# Designing a minibinder against a STAS domain

The target is a STAS domain-containing protein from Pseudomonadota, and the sequence here may be just one domain of it. The site is a mostly helical surface, with a hydrophobic middle and charged side chains around the rim.

Target sequence: MIALEGDVLRVSGAMRLPEAGALRDKGLALLKSARSIDLSGVNDVDSSAIAVLLAWERASVGPGGPLPVTGAPAGLTSLARLYEVSSFCGLDAEASVAS

Starting 94-residue binder: QSLIEQALDLIEALVKAGIPESNINALVLLIQELLDFIVDKLRKKKLLKKPEKFNKRATKAVRKEFKEYKENGKKISPEELGKRIKDAIRRELQ

Predicted starting complex, target first:
């Protein structure tokens, strides 16, 4: 599931290959009104989730940089690190926030 | 060294790492989206002569290499496939 809640693009459920096309297209339609992406409801990922994030962030990159991603499951952040694309996916902004 | 070579090395490393970790179709989708991202960055820096033509040709070349990999029974190593993908993309530069 994917929805815009206020200015937050929220995703829940699986982000795997069968879902990737629909998530990509629906997210692209909603992103111009979003200021962040919340993945805290995502419970299952494969490498296509990284592909979806890349598509969303490519469409969103402007003077302010990529949209921040919050709540990403460990499986997703591990894949992004493995592929060395965390900064392209908006994951570095969350990871670099100091408390 | 060059930004283009850094991008090619990233794709090679991603293929090498992704083959043992991922469904090939998911990996192909990831590489296609990464190519789009890289081409946009290189276009903004004016480092590509014909960026849309390059992107279209590079995408076709990548898909061809993965199709051959699958049809040949996935017998080459992830390292060799990564090199083939990188070389296929490099051949499309003008």
């Amino acid at each position: 599931m994917i929805a815009l809640e206020g200015d937050v693009l929220r995703v829940s459920g699986a982000m795997r290959l069968p879902e990737a096309g629909a998530l990509r297209d629906k997210g692209l339609a909603l992103l111009k009104s979003a200021r962040s992406i919340d993945l805290s409801g995502v419970n299952d990922v494969d490498s296509s989730a990284i592909a979806v994030l890349l598509a969303w962030e490519r469409a969103s990159v402007g003077p302010g940089g990529p949209l921040p991603v919050t709540g990403a499951p460990a499986g997703l952040t591990s894949l992004a690190r493995l592929y060395e694309v965390s900064s392209f996916c908006g994951l570095d902004a969350e990871a670099s926030v100091a408390s | 060294q060059s930004l283009i070579e850094q991008a090619l090395d990233l794709i090679e490393a991603l293929v090498k790492a992704g083959i043992p970790e991922s469904n090939i179709n998911a990996l192909v989708l990831l590489i296609q989206e990464l190519l789009d991202f890289i081409v946009d960055k290189l276009r903004k820096k004016k480092l590509l002569k014909k960026p849309e033509k390059f992107n279209k040709r590079a995408t076709k070349a990548v898909r061809k290499e993965f199709k051959e990999y699958k049809e040949n029974g996935k017998k080459i190593s992830p390292e060799e496939l990564g090199k083939r993908i990188k070389d296929a993309i490099r051949r499309e530069l003008q």

All structures and outcomes here come from computation, and none has been measured experimentally. Edits are always to the binder, and each mutant is built on the current lead and compared with it.

## Helix 2 and the target's Arg58

The first edit is Phe37→Tyr, in binder helix 2, where the phenylalanine lies against the target's Leu54, Glu57, Arg58 and Phe88. The mutant is a better predicted binder and becomes the current lead. Tyrosine keeps the same partners. Its hydroxyl may suit this partly charged spot, though no new contact explains the gain.

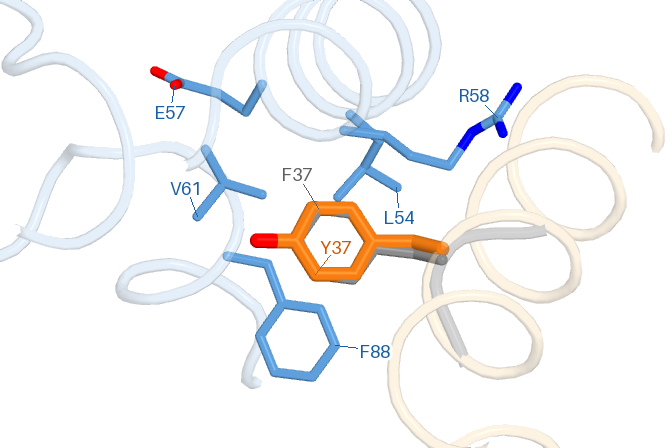
Phe37→Tyr by target Leu54, Glu57, Arg58 and Phe88, with the old side chain gray, the new one orange and target residues blue. Each close-up shows one of several predicted models, with close polar atoms joined by dashes; the description keeps to bonds found in a majority of the models.

Next door, Asp36→Leu replaces a residue that rests on the target's Arg58 and forms a salt bridge with it. Computed binding goes down. Leucine still touches the arginine but cannot pair with its charge, which probably accounts for the loss.

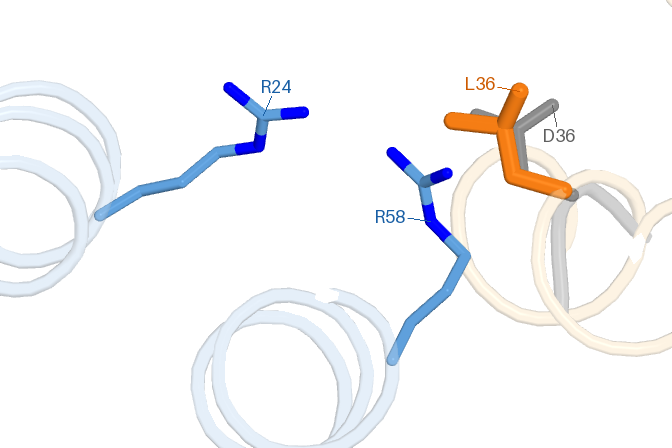
Asp36→Leu with target Arg24 and Arg58.

## The hydrophobic middle and its borders

Glu21→Ile in helix 1 comes paired with Ala26→Leu in helix 2. The glutamate touches the target's Leu82, and the alanine sits on its Ser48. This mutant ranks far worse, with no reliable binding arrangement. Leucine may be too big for the alanine's space, but either edit could be responsible.

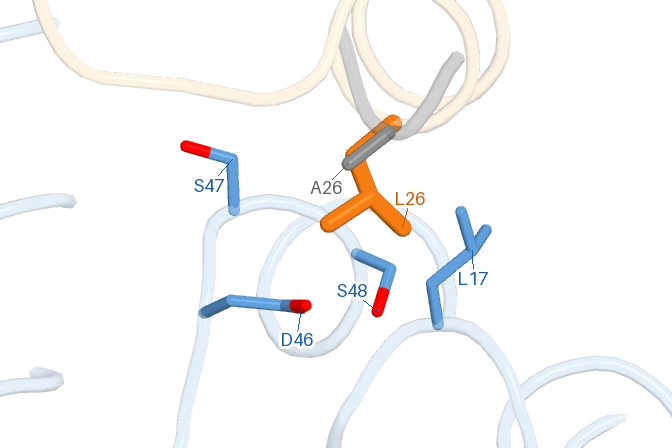
Ala26→Leu overlaid on the earlier pose, near target Asp46, Ser47 and Ser48.

Leu10→Ile and Leu29→Val alter leucines that contact the target's Phe88 and Ala51, respectively. Together they are predicted to weaken binding greatly. The binder shifts: Ile10 now meets target Ile50 and Tyr83, while Val29 has no consistent partner. Binder Leu3 and Gln6 pick up target Phe88 and Glu84, but binder Leu14 and Ala17 lose their hold on the Leu82/Tyr83 patch. Both replacements branch close to the backbone, which may spoil the fit, though their effects cannot be separated.

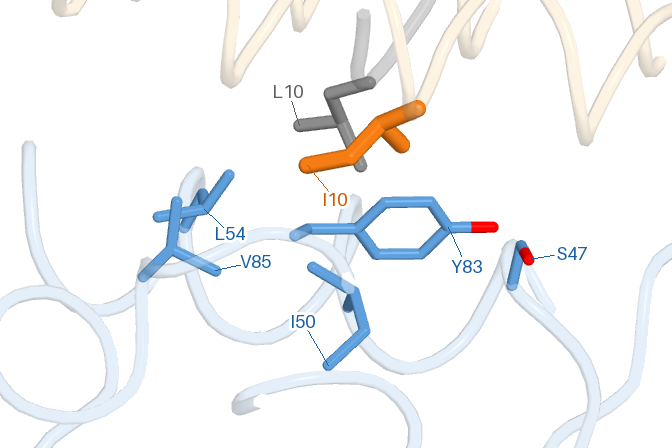
Leu10→Ile near target Ile50, Tyr83 and Val85, with the old binder overlaid on the new pose.

Leu30→Gln is combined with Asp36→Glu. The leucine nestles among the target's Ile50, Ala51 and Tyr83, and the aspartate pairs with its Arg58. Computed binding falls sharply, and the model cannot place the binder with confidence. Since position 36 keeps its charge, I suspect the polar amide in a greasy pocket, although this pair cannot establish that.

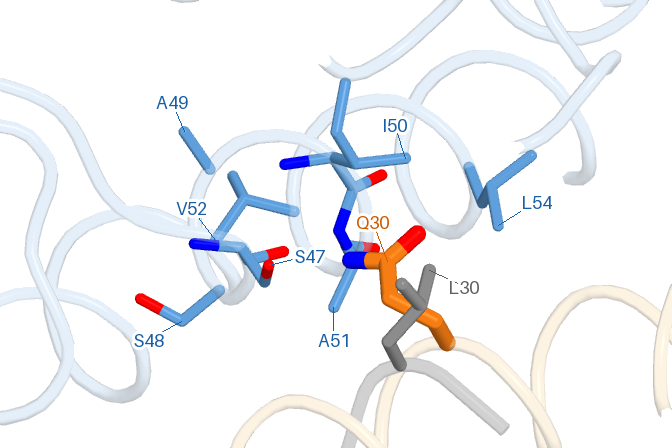
Leu30→Gln overlaid on the earlier pose, by target Ile50, Ala51 and Leu54.

Leu10→Phe with Leu29→Pro revisits the leucines on the target's Phe88 and Ala51. The result is a much poorer predicted binder without a dependable pose. Proline lacks a backbone NH and could disrupt helix 2, while the larger ring at position 10 might add crowding.

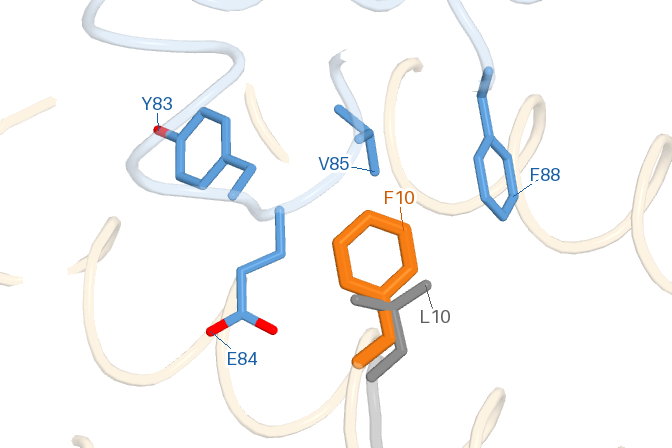
Leu10→Phe overlaid on the earlier pose, by target Glu84, Val85 and Phe88.

Leu30→Glu is a single edit to the residue lodged against target Ile50, Ala51 and Tyr83. It is expected to hurt badly, and no convincing complex emerges. Burying a carboxylate among nonpolar groups is costly. Read alongside the glutamine mutant, this suggests the pocket needs a hydrophobic occupant.

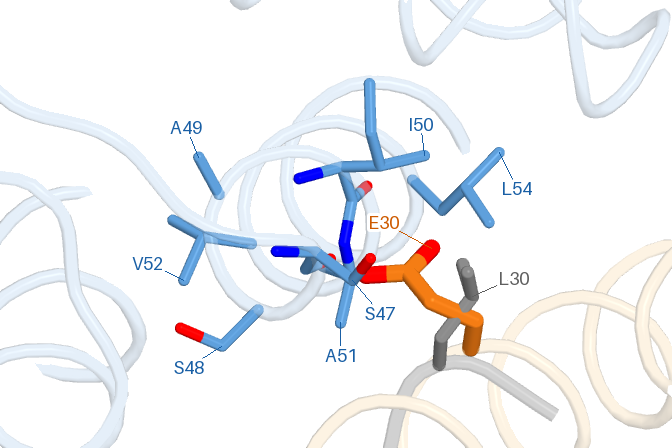
Leu30→Glu overlaid on the earlier pose, by target Ile50, Ala51 and Leu54.

## Helix 1 near the target's Leu82 and Tyr83

Gly18→Arg puts a long, charged side chain where the binder only grazes the target's Tyr83. The mutant ranks much worse, and its placement is uncertain. Glycine probably lets helix 1 approach closely, leaving little room for arginine.

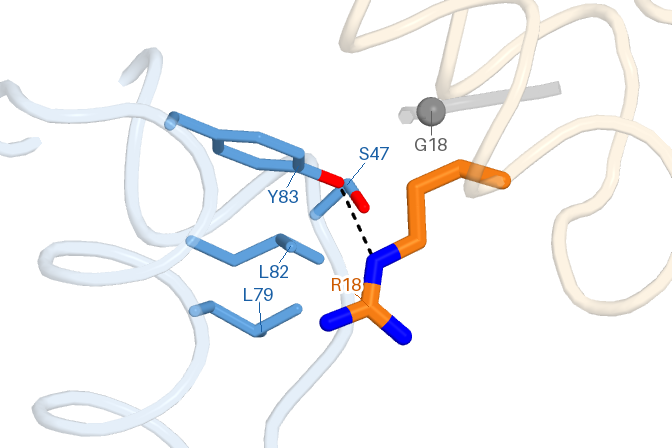
Gly18→Arg near target Leu79, Leu82 and Tyr83.

Ala17→Lys arrives with Val28→Thr. The alanine touches target Leu82 and Tyr83, while the valine, in helix 2, has no lasting contact with the target. The pair is predicted to strengthen binding, and both edits pass into the current lead.

Lys17 keeps the alanine's contacts, adds a hydrogen bond to the backbone of target Leu82, and forms a salt bridge with target Glu84. Thr28 remains without a regular partner. Lysine looks like the contributor, since its carbon chain can lie on the hydrophobic patch while its amine reaches the acidic rim, but neither edit is tested alone.

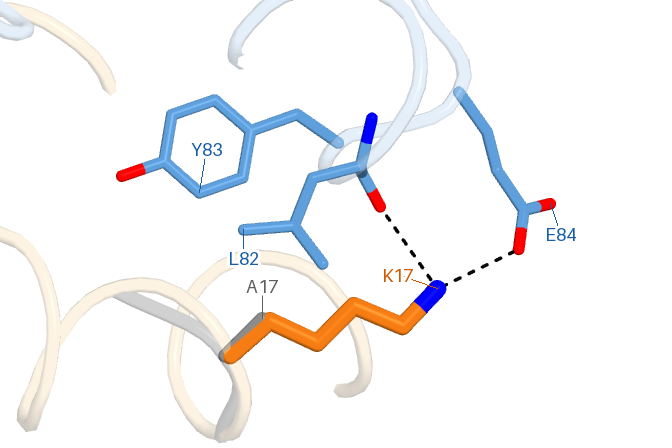
Ala17→Lys with target Leu82, Tyr83 and Glu84.

## Contacts along both binder helices

Leu29→Lys changes only the leucine covering the target's Ala51. Computed binding drops steeply, and no trustworthy pose is found. Lysine brings a charge onto a nonpolar surface, and may also meet repulsion from the target's Arg24. The valine and proline mutants are consistent with a preference for leucine here, though each carries a second edit.

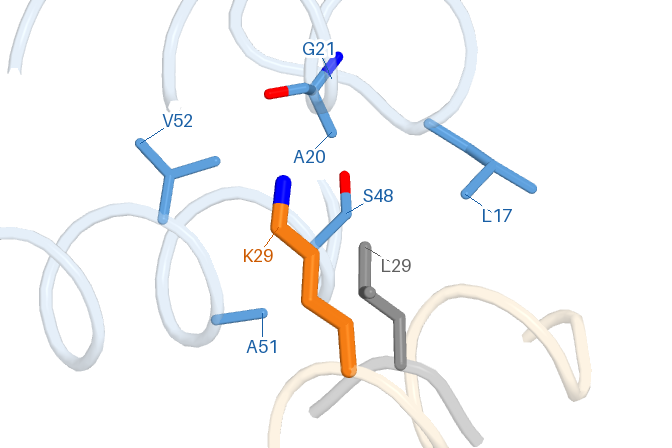
Leu29→Lys overlaid on the earlier pose, by target Leu17, Ala20 and Ala51.

Lys17→Trp is paired with Ser22→His. The lysine engages target Leu82, Tyr83 and Glu84, and the serine, in a binder loop, hydrogen-bonds to target Ser47 and Tyr83. This is a far poorer predicted binder, with no well-defined docking. Tryptophan cannot form the salt bridge, and either ring could crowd the interface.

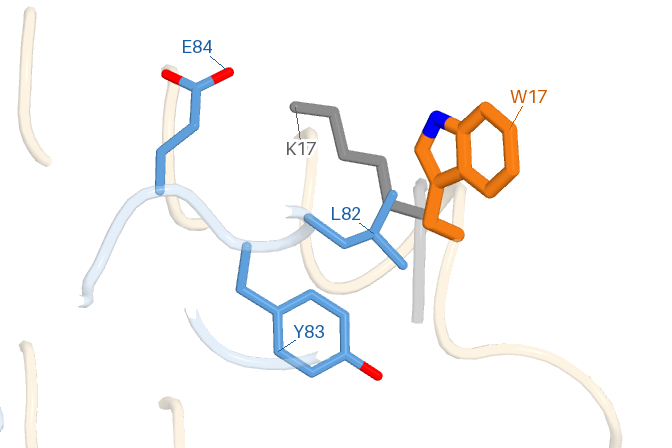
Lys17→Trp overlaid on the earlier pose, by target Leu82, Tyr83 and Glu84.

Asp40→Glu lengthens an acidic residue that leans on the target's Arg58. Computed binding is essentially unchanged, so the current lead keeps aspartate. Glutamate makes the same contact, suggesting that this edge has room for an extra methylene but no use for it.

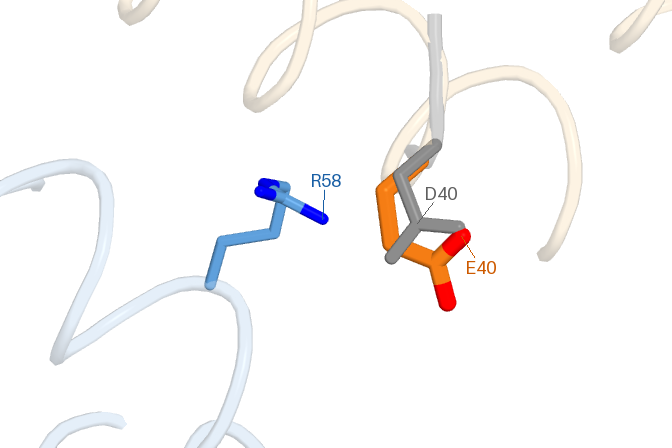
Asp40→Glu beside target Arg58.

Glu33→Asp shortens a residue that lies across target Ala51 and Leu54 and forms a salt bridge with target Arg24. The edit is predicted to weaken binding substantially. Aspartate keeps the salt bridge and touches target Arg24 and Ala55, but the binder sits differently and this residue leaves Ala51 and Leu54. The charge alone seems insufficient without glutamate's reach.

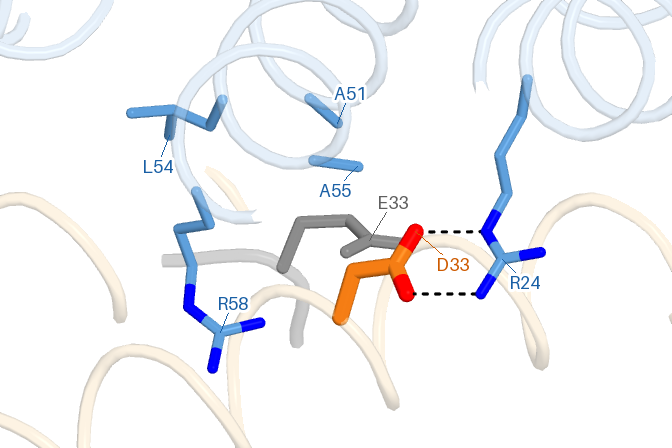
Glu33→Asp with target Arg24, Ala51, Leu54 and Ala55.

Ser22→Thr adds a methyl group to the loop residue that hydrogen-bonds with target Ser47 and Tyr83. The mutant ranks about level with the current lead and is not carried forward. Threonine rests against Ser47 without either hydrogen bond, and binder Glu21 gains a contact with target Leu79. Either those bonds contribute little or the new packing makes up for them.

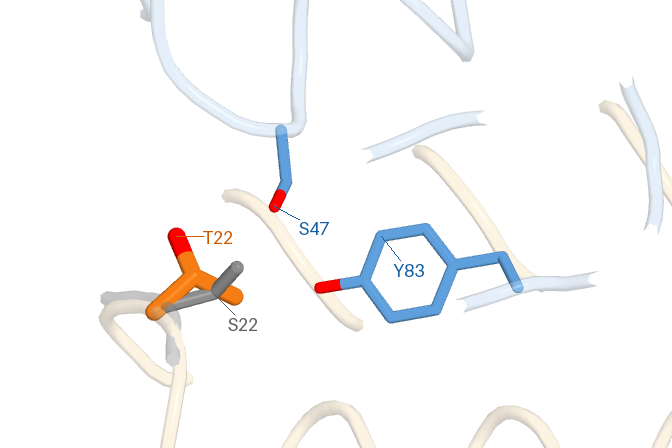
Ser22→Thr with target Ser47 and Tyr83.

Leu14→Phe and Asp36→Arg change residues that touch the target's Tyr83 and Arg58, respectively. The combination is expected to hurt severely, and the binder's position is left unresolved. Phenylalanine may overfill its space, and the new arginine would face another positive charge. Either could explain the result.

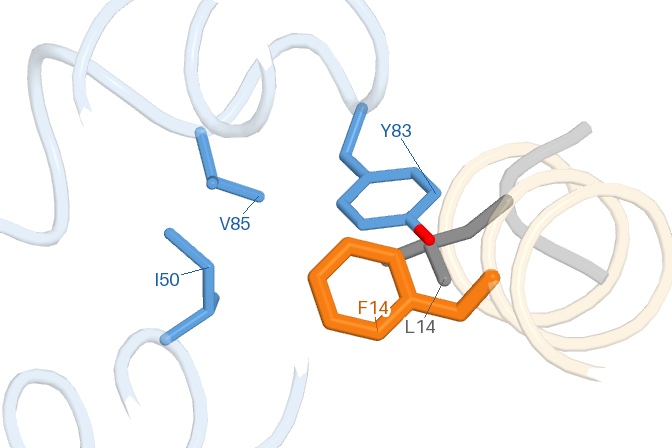
Leu14→Phe near target Ile50, Tyr83 and Val85.

Tyr37→Asp comes with Lys44→Val. The tyrosine spans target Leu54, Glu57, Arg58 and Phe88, whereas the lysine just brushes target Val61. Computed binding goes down a long way. Asp37 reaches only Arg58 and Phe88, and Val44 finds no stable partner.

Elsewhere, binder Leu34 loses target Leu54, and binder Ser22 loses its bond to target Tyr83. Binder Asp36 trades packing on Arg58 for a salt bridge, and Asp40 gains one too. These ion pairs apparently cannot compensate. The missing ring is the likelier cause, though it is not isolated.

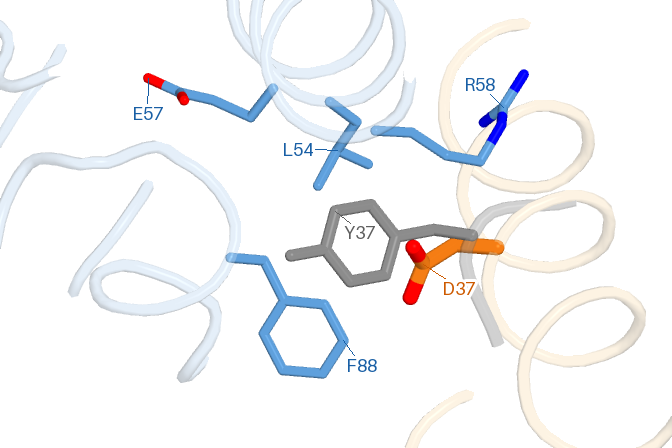
Tyr37→Asp with target Leu54, Glu57, Arg58 and Phe88.

Lys17→Phe with Asp36→Asn removes charges from the residue bonded to target Leu82 and Glu84 and from the one resting on target Arg58. The mutant ranks far worse and yields no credible pose. Like tryptophan, phenylalanine gives up the lysine's polar contacts, but neutralizing position 36 may also contribute.

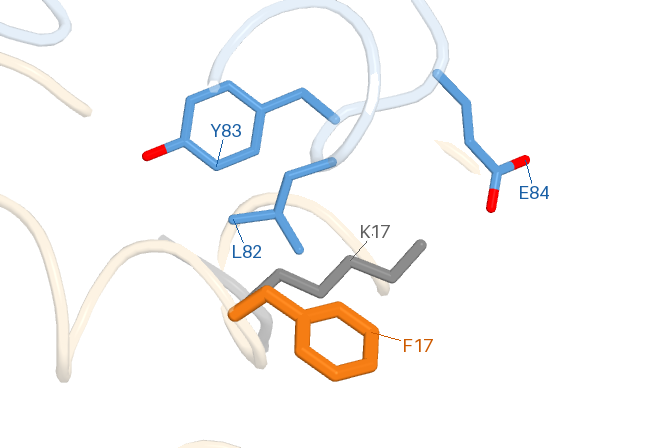
Lys17→Phe overlaid on the earlier pose, by target Leu82, Tyr83 and Glu84.

Glu33→Met swaps the glutamate that joins target Arg24, Ala51 and Leu54 for an uncharged chain of similar length. It gives a much poorer predicted binder. Methionine covers target Ala51, Leu54 and Ala55 but loses the Arg24 salt bridge, and a new one between binder Asp40 and target Arg58 does not make up the difference. Taken with the aspartate mutant, this implies that position 33 needs both length and negative charge.

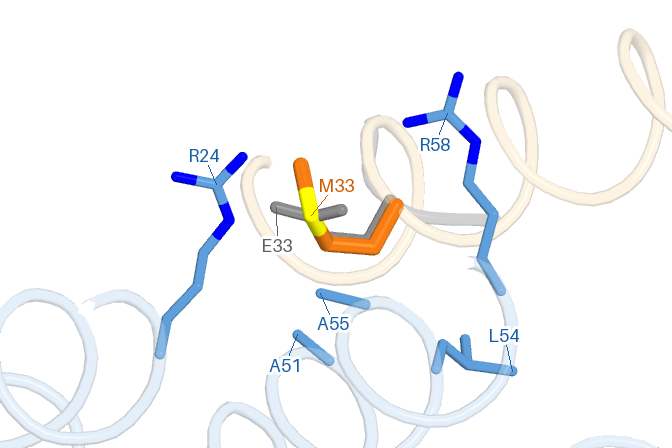
Glu33→Met with target Arg24, Ala51, Leu54 and Ala55.

## What this target wants from a binder

The best design carries Phe37→Tyr, Ala17→Lys and Val28→Thr. It is a better predicted binder than the start, and its interface is modelled with confidence.

Final sequence: QSLIEQALDLIEALVKKGIPESNINALTLLIQELLDYIVDKLRKKKLLKKPEKFNKRATKAVRKEFKEYKENGKKISPEELGKRIKDAIRRELQ

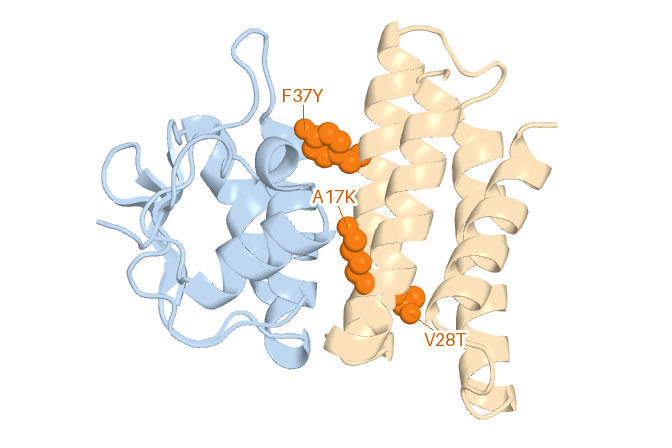
The final complex, with the target pale blue, the binder pale orange and side chains that differ from the start as orange spheres.

The predictions favor a hydrophobic core of binder leucines. Leu29 and Leu30, over the target's Ala51 and its neighbors, have the clearest support. Leu10, Leu14 and Leu34 cover the surface around target Tyr83 and Phe88, although the first two are only edited in pairs and the third is untested. Position 37 favors an aromatic ring, with tyrosine ahead of phenylalanine.

At the rim, the predictions favor well-placed complementary charges: glutamate at 33 for the target's Arg24, aspartate at 36 beside its Arg58, and probably lysine at 17 for its Glu84. There is some freedom at 22, which accepts serine or threonine, and at 40, which accepts either acid.

They argue against charge at 29 or 30, a large residue in place of Gly18, and shortening or neutralizing Glu33. Aromatic rings at 17 and extra bulk at 26 also look risky, though that evidence comes only from paired edits.